Edits to a nanobody directed at a HotDog ACOT-type domain-containing protein

The binder, a 119-residue nanobody, covered a surface of the HotDog ACOT-type domain-containing protein made up of β-strands, part of a helix and a loop near the C-terminus. All structures and outcomes were predicted computationally, and none was verified by experiment.

Target sequence: MAKSPHDHSELPDPADLGILTTAMPADTNPSGDIFGGWLMSQMDLAAGNIAARVSKGRVATIAVDGMVFLTPVQVGDEVTVYAKLVSVGRTSMKMKVDAYRRPREGEEKTRVTEGIFTFVAIDDMGRPRPVQG

Starting binder sequence: EVQLVESGGGVVQPGGSLRLSCAASGFNILLYAMSWVRQAPGKGPEWVSSIAALGGTTMYADSVKGRFTISRDNSKNTLYLQMNSLRPEDTALYYCAKDAVPDEVPERSSQGTLVTVSS

Computed backbone of the complex, before any changes:
């Protein structure tokens, strides 16, 4: 039987944790649901923070591929976003990004979104620069 | 299928302005970095400007910074390049590119739009 993606033993490495936050009423769309755009922005922030640390500077998002929305996020959920560096080019970095929700009163984390984010390292003038310098 | 259609080129005097458009179809322009690239007659392609996915961070080649502005309208799935203070050396075929890494000149997948700045 294949393991469930909700199994705690299947969570990403804690070292890859980029954001831990709570989904708030301010993060909802006009219909009162947590906005997919908000979640995508959290994923971009988490992965971008790690890319900035890896390249020791500013980064910009180049592409978001393979975005899958699996489960809705509810107001009050703890949202944890993990980003893992999977490849490094001369100026670019690819990140596997996974987002989880946990009800505030419970223990079970559920994967809600995943995607591949590609970043480029940039200098203060906004020009591409090598990741390592 | 992915398609990019450029428009807005033409003939303009030095110091003039033009706005280029790139209508995109087959993908959501918000999710990919988009670039403008130009190719002057007899020369290789030159990266001009990029706009990042999502947050929209803009990047410019030194030769155009302060004169050109890249932007997009996500509701129309369209990329723009506002070109001001045009110079004869800006004369080129301009085209847009999807998923472009600024340190690489993407393969051209569109016809482009010709800009001529006559002295």
């Amino acid at each position: 039987m294949a393991k469930s993606p909700h199994d705690h033993s299947e969570l990403p490495d804690p070292a890859d944790l980029g954001i831990l936050t709570t989904a708030m009423p301010a993060d909802t769309n006009p219909s009162g649901d947590i906005f997919g755009g908000w979640l995508m922005s959290q994923m971009d922030l988490a992965a971008g923070n790690i890319a900035a640390r890896v390249s020791k500077g500013r980064v910009a998002t180049i592409a978001v591929d393979g975005m899958v929305f699996l489960t809705p996020v509810q107001v009050g959920d703890e949202v944890t976003v993990y980003a893992k560096l999977v490849s490094v080019g001369r100026t670019s970095m690819k990140m596997k990004v996974d987002a989880y929700r946990r009800p505030r009163e419970g223990e079970e984390k559920t994967r809600v979104t995943e995607g591949i984010f590609t970043f480029v390292a940039i200098d203060d003038m906004g020009r591409p620069r090598p990741v390592q310098g | 299928e992915v398609q990019l259609v450029e428009s807005g080129g033409g003939v303009v005097q030095p110091g003039g302005s033009l706005r280029l458009s790139c209508a995109a179809s087959g993908f959501n322009i918000l999710l990919y970095a988009m670039s403008w690239v130009r190719q002057a007659p007899g020369k290789g392609p030159e990266w001009v400007s990029s706009i990042a996915a999502l947050g929209g961070t803009t990047m410019y080649a030194d030769s155009v910074k302060g004169r050109f502005t890249i932007s997009r309208d996500n509701s129309k799935n369209t990329l723009y390049l506002q070109m001001n203070s045009l110079r004869p050396e800006d004369t080129a075929l301009y085209y847009c590119a999807k998923d472009a890494v600024p340190d690489e000149v993407p393969e051209r997948s569109s016809q482009g739009t010709l800009v001529t700045v006559s002295s």

Residues were numbered sequentially along each chain, without an antibody scheme. Initially, binder L31, A33 and A53 made backbone-to-backbone hydrogen bonds with target V64, I62 and T61, respectively. Each design was built on and compared with the best so far, termed the reference.

1. The edit A52F enlarged a binder alanine that only grazed target A60 and T61. With this edit, binding was predicted to be greatly improved. F52 lay against target A60, I62 and V120, and its ring probably covered a hydrophobic patch beyond the reach of alanine. The design became the reference.

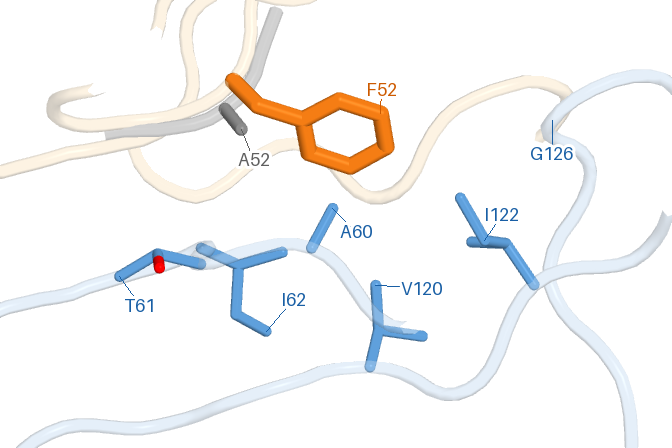
A52F near target A60, I62 and V120, with the old side chain gray, the new one orange and target residues blue. The close-ups each come from a single predicted structure, whose polar contacts are dashed; a bond that most other predictions lack is treated as absent in the text.

2. Y32H/M59S replaced binder Y32, which contacted target A63 and hydrogen-bonded to D65, and binder M59, which lay along target M125, G126 and R127. The mutant was expected to bind more avidly than the reference. H32 made little contact, while S59 hydrogen-bonded to the target M125 backbone, and binder W47, Y60 and P102 gained contacts with target R127. A closer fit to this loop may have helped, although neither edit was tested alone. Both were carried forward.

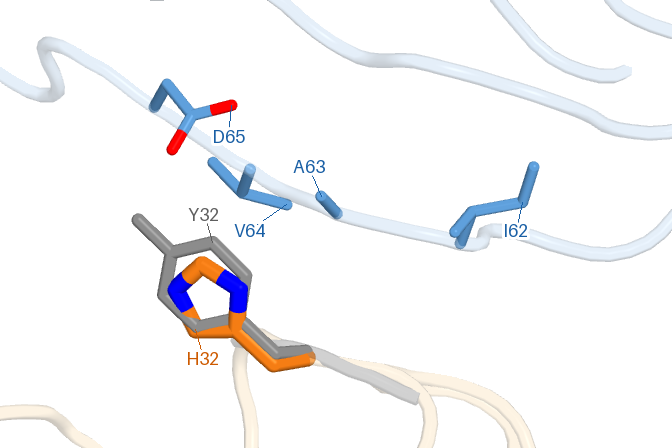
Y32H beside target I62, A63, V64 and D65.

3. F52T removed the binder ring that now rested on target A60, T61 and V120. This binder was predicted to bind far less avidly than the reference. T52 scarcely reached target A60 and T61 and lost V120, supporting the inference that this patch needed a large nonpolar side chain. F52 was retained.

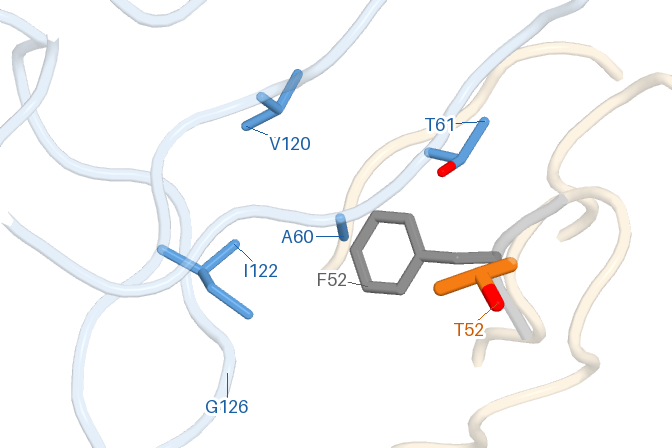
F52T with target A60, T61 and V120.

4. A53Q lengthened a binder alanine that sat against target T61 and shared a backbone hydrogen bond with it. Were the edit adopted, the target was expected to be held far more weakly. No reliable binding pose emerged, so new contacts could not be assigned. Glutamine may have been too large for the closely paired backbones, and the edit was discarded.

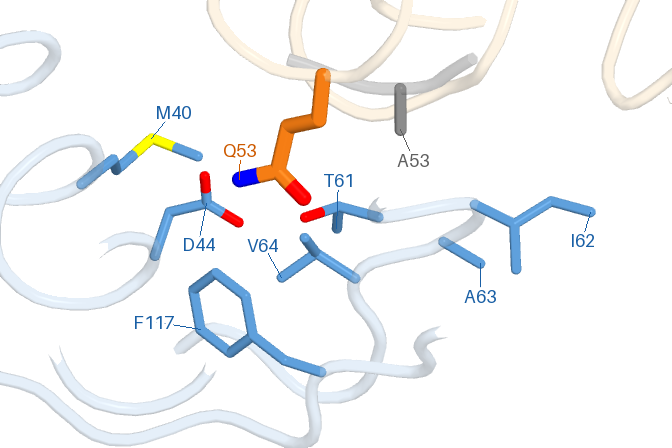
A53Q among target M40, T61, I62 and V64.

5. A53Y/S59T changed the same alanine together with binder S59, which hydrogen-bonded to target M125 and touched G126. Predicted affinity fell sharply relative to the reference. The complex again could not be modelled with confidence. Crowding at binder position 53 was plausible, but a contribution from S59T could not be excluded. Neither edit was kept.

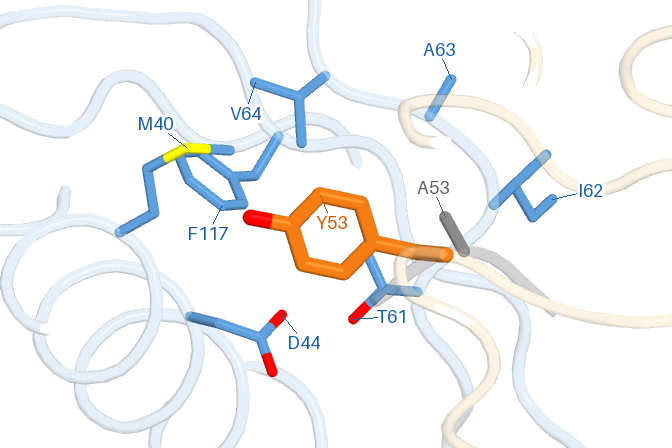
A53Y among target M40, D44, T61 and F117.

6. G55R added a side chain at a binder position with no stable target contact. In a word, the predicted outcome was better. R55 formed a salt bridge with D44 on the target helix, and this added charge pair probably explained the gain. The design became the reference.

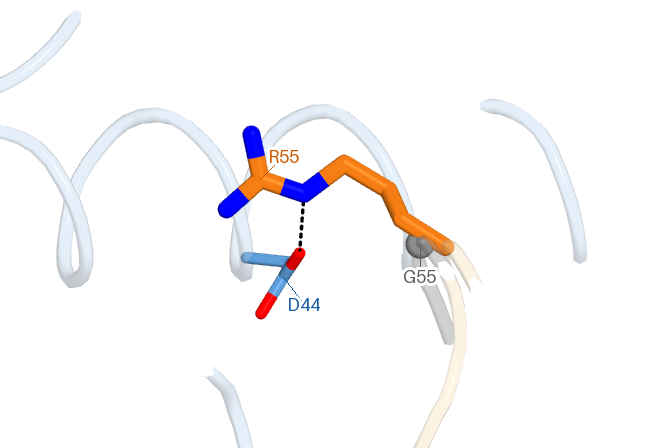
G55R and target D44.

7. F52H/A53H replaced the binder phenylalanine on target A60, T61 and V120 and the alanine paired with target T61. If both edits were made, binding was predicted to be severely compromised. No dependable pose was obtained. A more polar ring at binder position 52, added bulk at 53, or both could have been responsible. The reference stood.

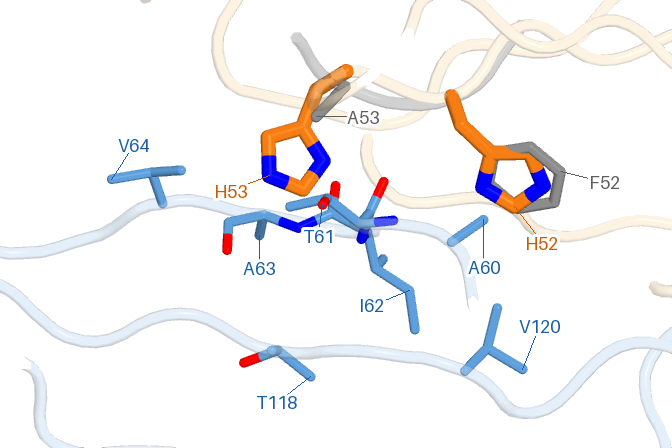
F52H/A53H laid onto the earlier design's pose, near target A60, T61, I62 and V120.

8. H32Q/D103Y altered binder H32, which lightly brushed target I62 through D65, and binder D103, which formed a salt bridge with target R127. The mutant was expected to bind less avidly than the reference. Q32 remained peripheral, and Y103 lay against target G126 and R127 without the charge pair. Binder W47 and Y60 lost their contacts with target R127, suggesting a disturbed fit at the loop, though neither edit was isolated. Both were dropped.

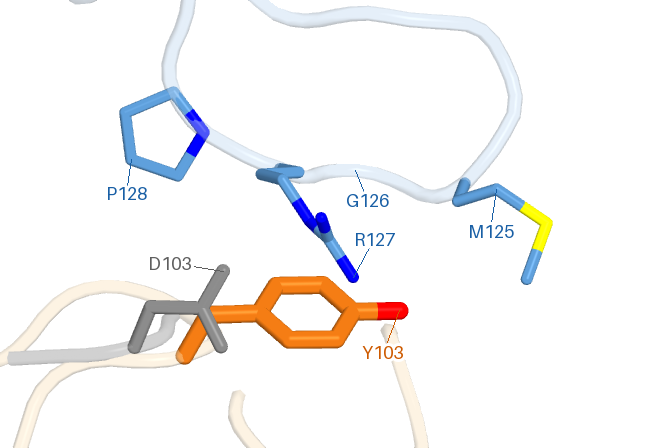
D103Y beside target M125, G126, R127 and P128.

9. L54V/T57I changed binder L54, nestled among target M40, D44, V64 and F117, and binder T57, which grazed target R58. This binder was predicted to bind about as avidly as the reference. V54 kept only target M40 and D44, while I57 reached target A60 and I122. The changes may have offset each other, or each may have mattered little. The reference was unchanged.

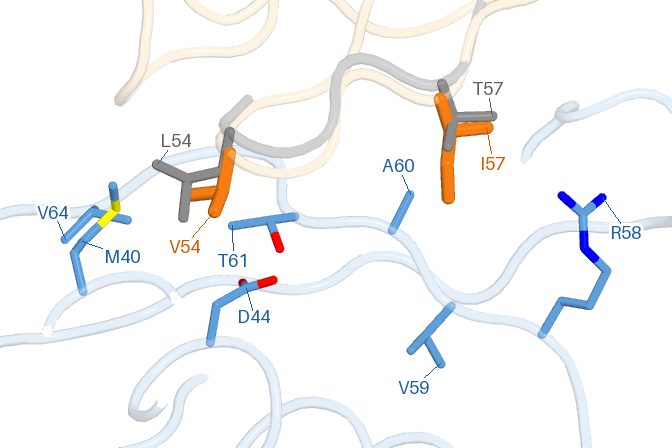
L54V/T57I with target M40, D44, R58 and A60.

10. T57F put an aromatic ring in place of the binder threonine that skirted target R58. Were it adopted, the target was expected to be held about equally tightly. F57 contacted target R58, I122 and G126, but extra packing on these loop residues apparently added little. The edit was not kept.

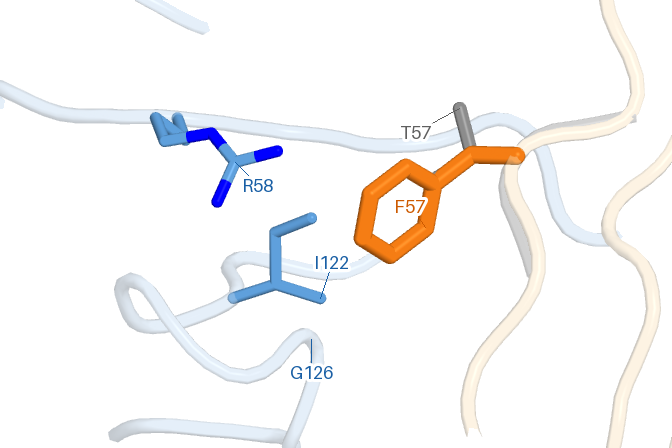
T57F with target R58, I122 and G126.

11. D99V replaced a binder aspartate in marginal contact with target I62 and A63. Predicted affinity fell relative to the reference. V99 and binder P102 both met target I62, but binder V101 lost target I62 and P128, and binder S59 lost its hydrogen bond to target M125. The aspartate may have helped shape the binder's third hypervariable loop, and it was retained.

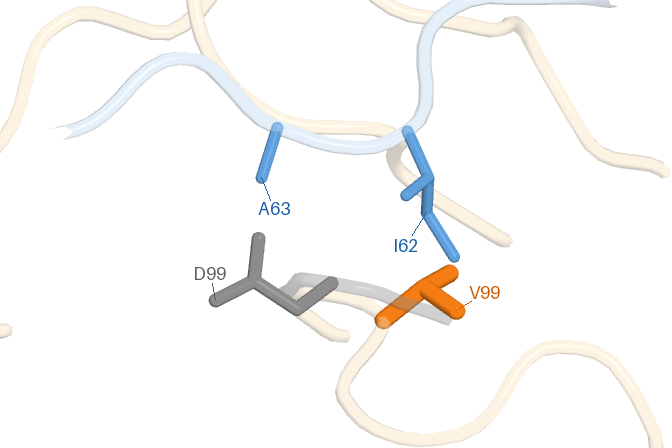
D99V near target I62 and A63.

12. A53P introduced proline where the binder backbone hydrogen-bonded to target T61. In brief, the prediction was far worse. P53 touched target T61 and I62, but the hydrogen bond disappeared, and binder F52 lost contact with target T61 and V120. Proline lacks an amide hydrogen and constrains the backbone, so it probably disrupted both the pairing and the seating of the neighbouring ring. A53 was kept.

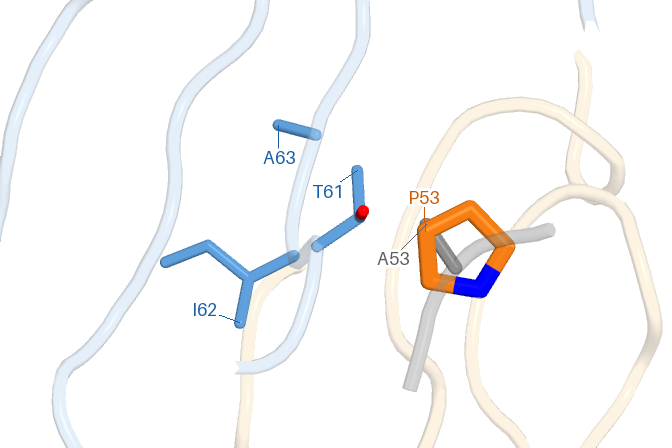
A53P against target T61, I62 and A63.

13. P102G removed a binder proline that rested on target R127 and P128. With this edit, binding was predicted to be essentially unaffected. G102 only brushed target P128, binder D103 lost its salt bridge, and the hydrogen bond from binder S59 moved from target M125 to G126. The target loop seemed to accept more than one arrangement. The reference stood.

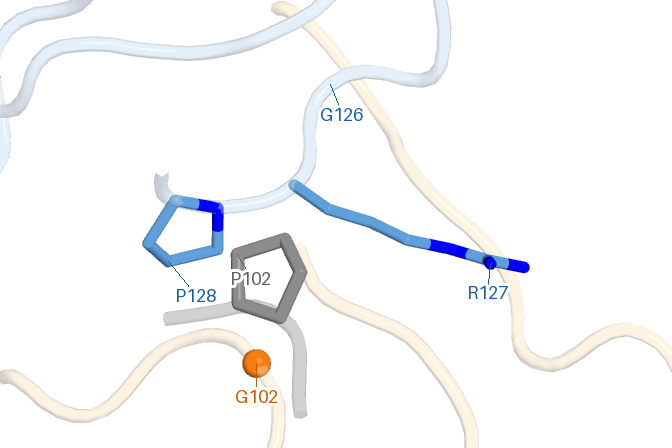
P102G beside target G126, R127 and P128.

14. L31T shortened a binder leucine that contacted target M40 and V64 and shared a backbone hydrogen bond with the latter. The mutant was expected to bind much as the reference did. T31 kept both interactions with target V64 but lost M40, and binder L54 lost target F117. The backbone bond may have mattered more here than side-chain size. The edit was not adopted.

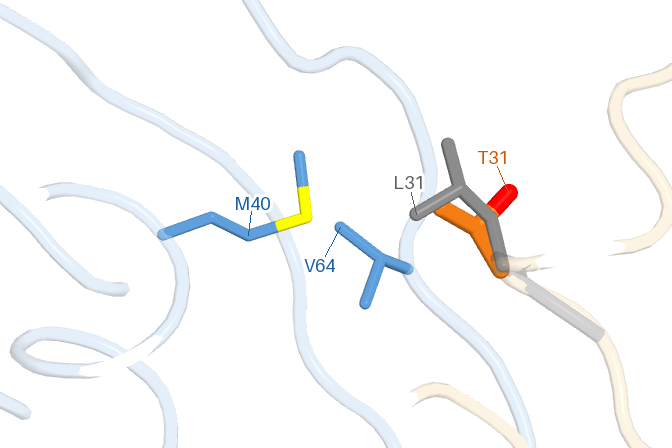
L31T with target M40 and V64.

15. D103L neutralized the binder aspartate that formed a salt bridge with target R127. This binder was predicted to bind about as avidly as the reference. L103 still lay against the arginine. The salt bridge thus appeared dispensable, and its loss alone was unlikely to explain design 8. D103 remained in the reference.

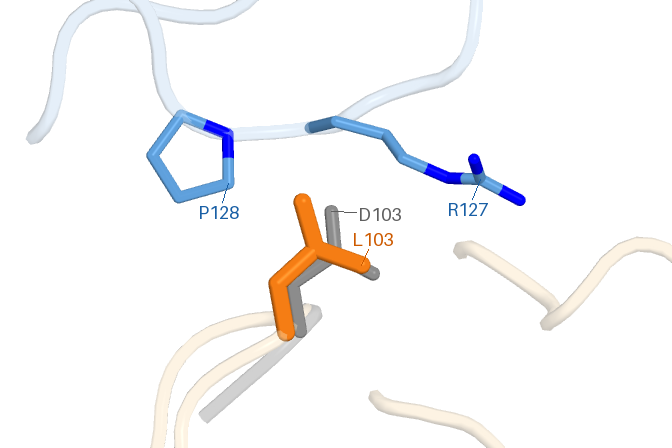
D103L near target R127 and P128.

16. S59L replaced the binder serine that hydrogen-bonded to target M125 and touched G126. Were the edit adopted, the target was expected to be held about as tightly as before. L59 lay on target G126 and R127, perhaps compensating for the missing hydrogen bond and for contacts lost by binder W47, F52 and V101. S59 was retained.

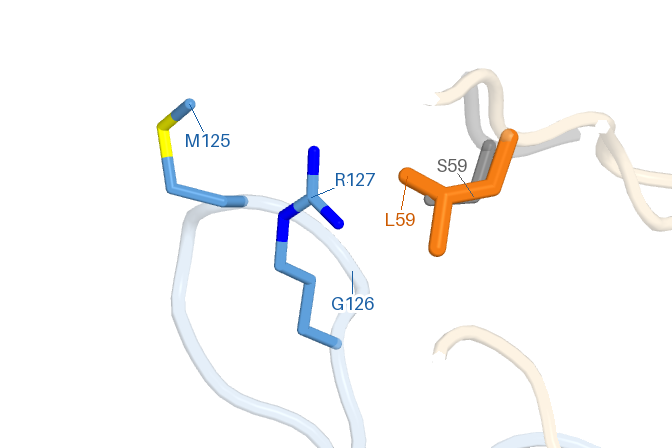
S59L along target M125, G126 and R127.

17. L54D/S59T changed the binder leucine among target M40, D44, V64 and F117 and the serine bonded to target M125. Predicted affinity fell steeply relative to the reference. D54 touched target T61 and sat close to the like-charged D44, which lost its salt bridge with binder R55. T59 kept only the contact with target G126. Repulsion and lost hydrophobic packing were likely causes, although the edits were not separated. Neither was kept.

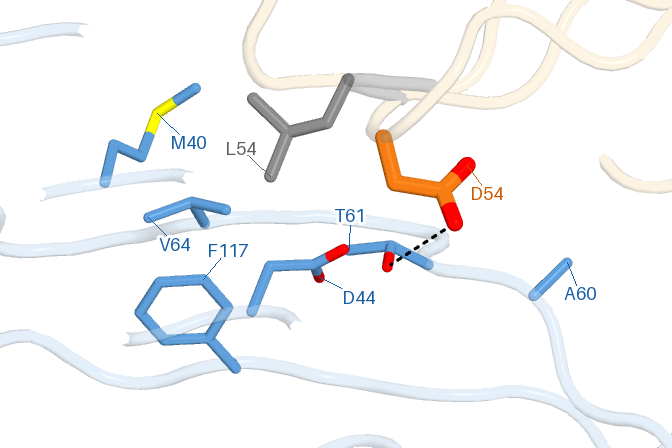
L54D among target M40, D44, T61 and F117.

18. S59D/D99Y replaced the same binder serine, beside target M125 and G126, and the aspartate that grazed target I62 and A63. In short, the predicted result was far worse. D59 formed a salt bridge with target R127 while binder D103 lost its own, and Y99 met target I62 while binder V101 lost that contact. The latter exchange echoed D99V and again suggested a perturbed binder loop, but each edit's share was unresolved. Both were discarded.

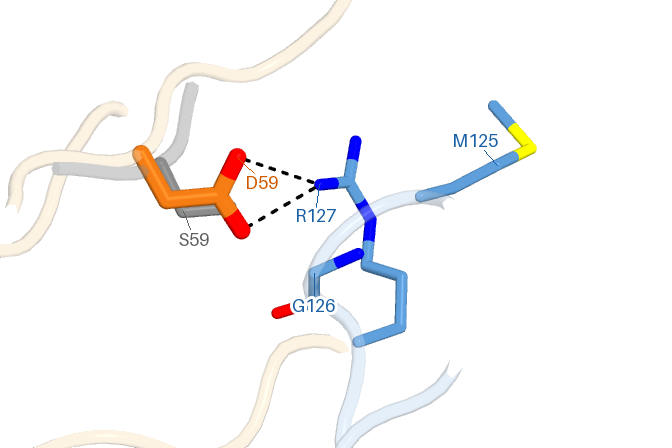
S59D along target M125, G126 and R127.

The best design overall was design 6, which carried Y32H/A52F/G55R/M59S and was predicted to bind far better than the starting nanobody.

Final binder sequence: EVQLVESGGGVVQPGGSLRLSCAASGFNILLHAMSWVRQAPGKGPEWVSSIFALRGTTSYADSVKGRFTISRDNSKNTLYLQMNSLRPEDTALYYCAKDAVPDEVPERSSQGTLVTVSS

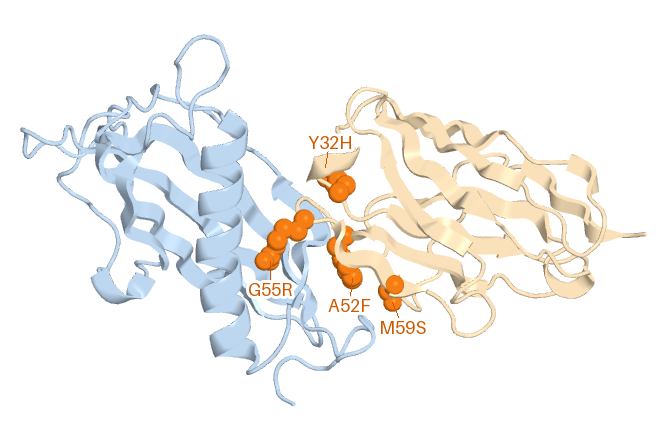
The final complex, with the target pale blue, the binder pale orange and side chains that differ from the start shown as orange spheres.

The predictions favored a binder whose backbone paired with target V64, I62 and T61 through positions 31, 33 and 53. Around this core, they favored a large nonpolar ring at binder position 52 over target A60 and V120, alanine at binder position 53, a hydrophobic residue at 54 near target M40, and arginine at binder position 55 opposite target D44. Contacts with the target loop from M125 to P128 were more forgiving: serine or leucine served at binder position 59, and P102G and D103L were each tolerated. Added bulk at binder position 57 brought no clear benefit. The predictions disfavored a small residue at binder position 52, proline or bulky residues at 53, and designs that placed an acid at 54 or replaced the aspartate at 99.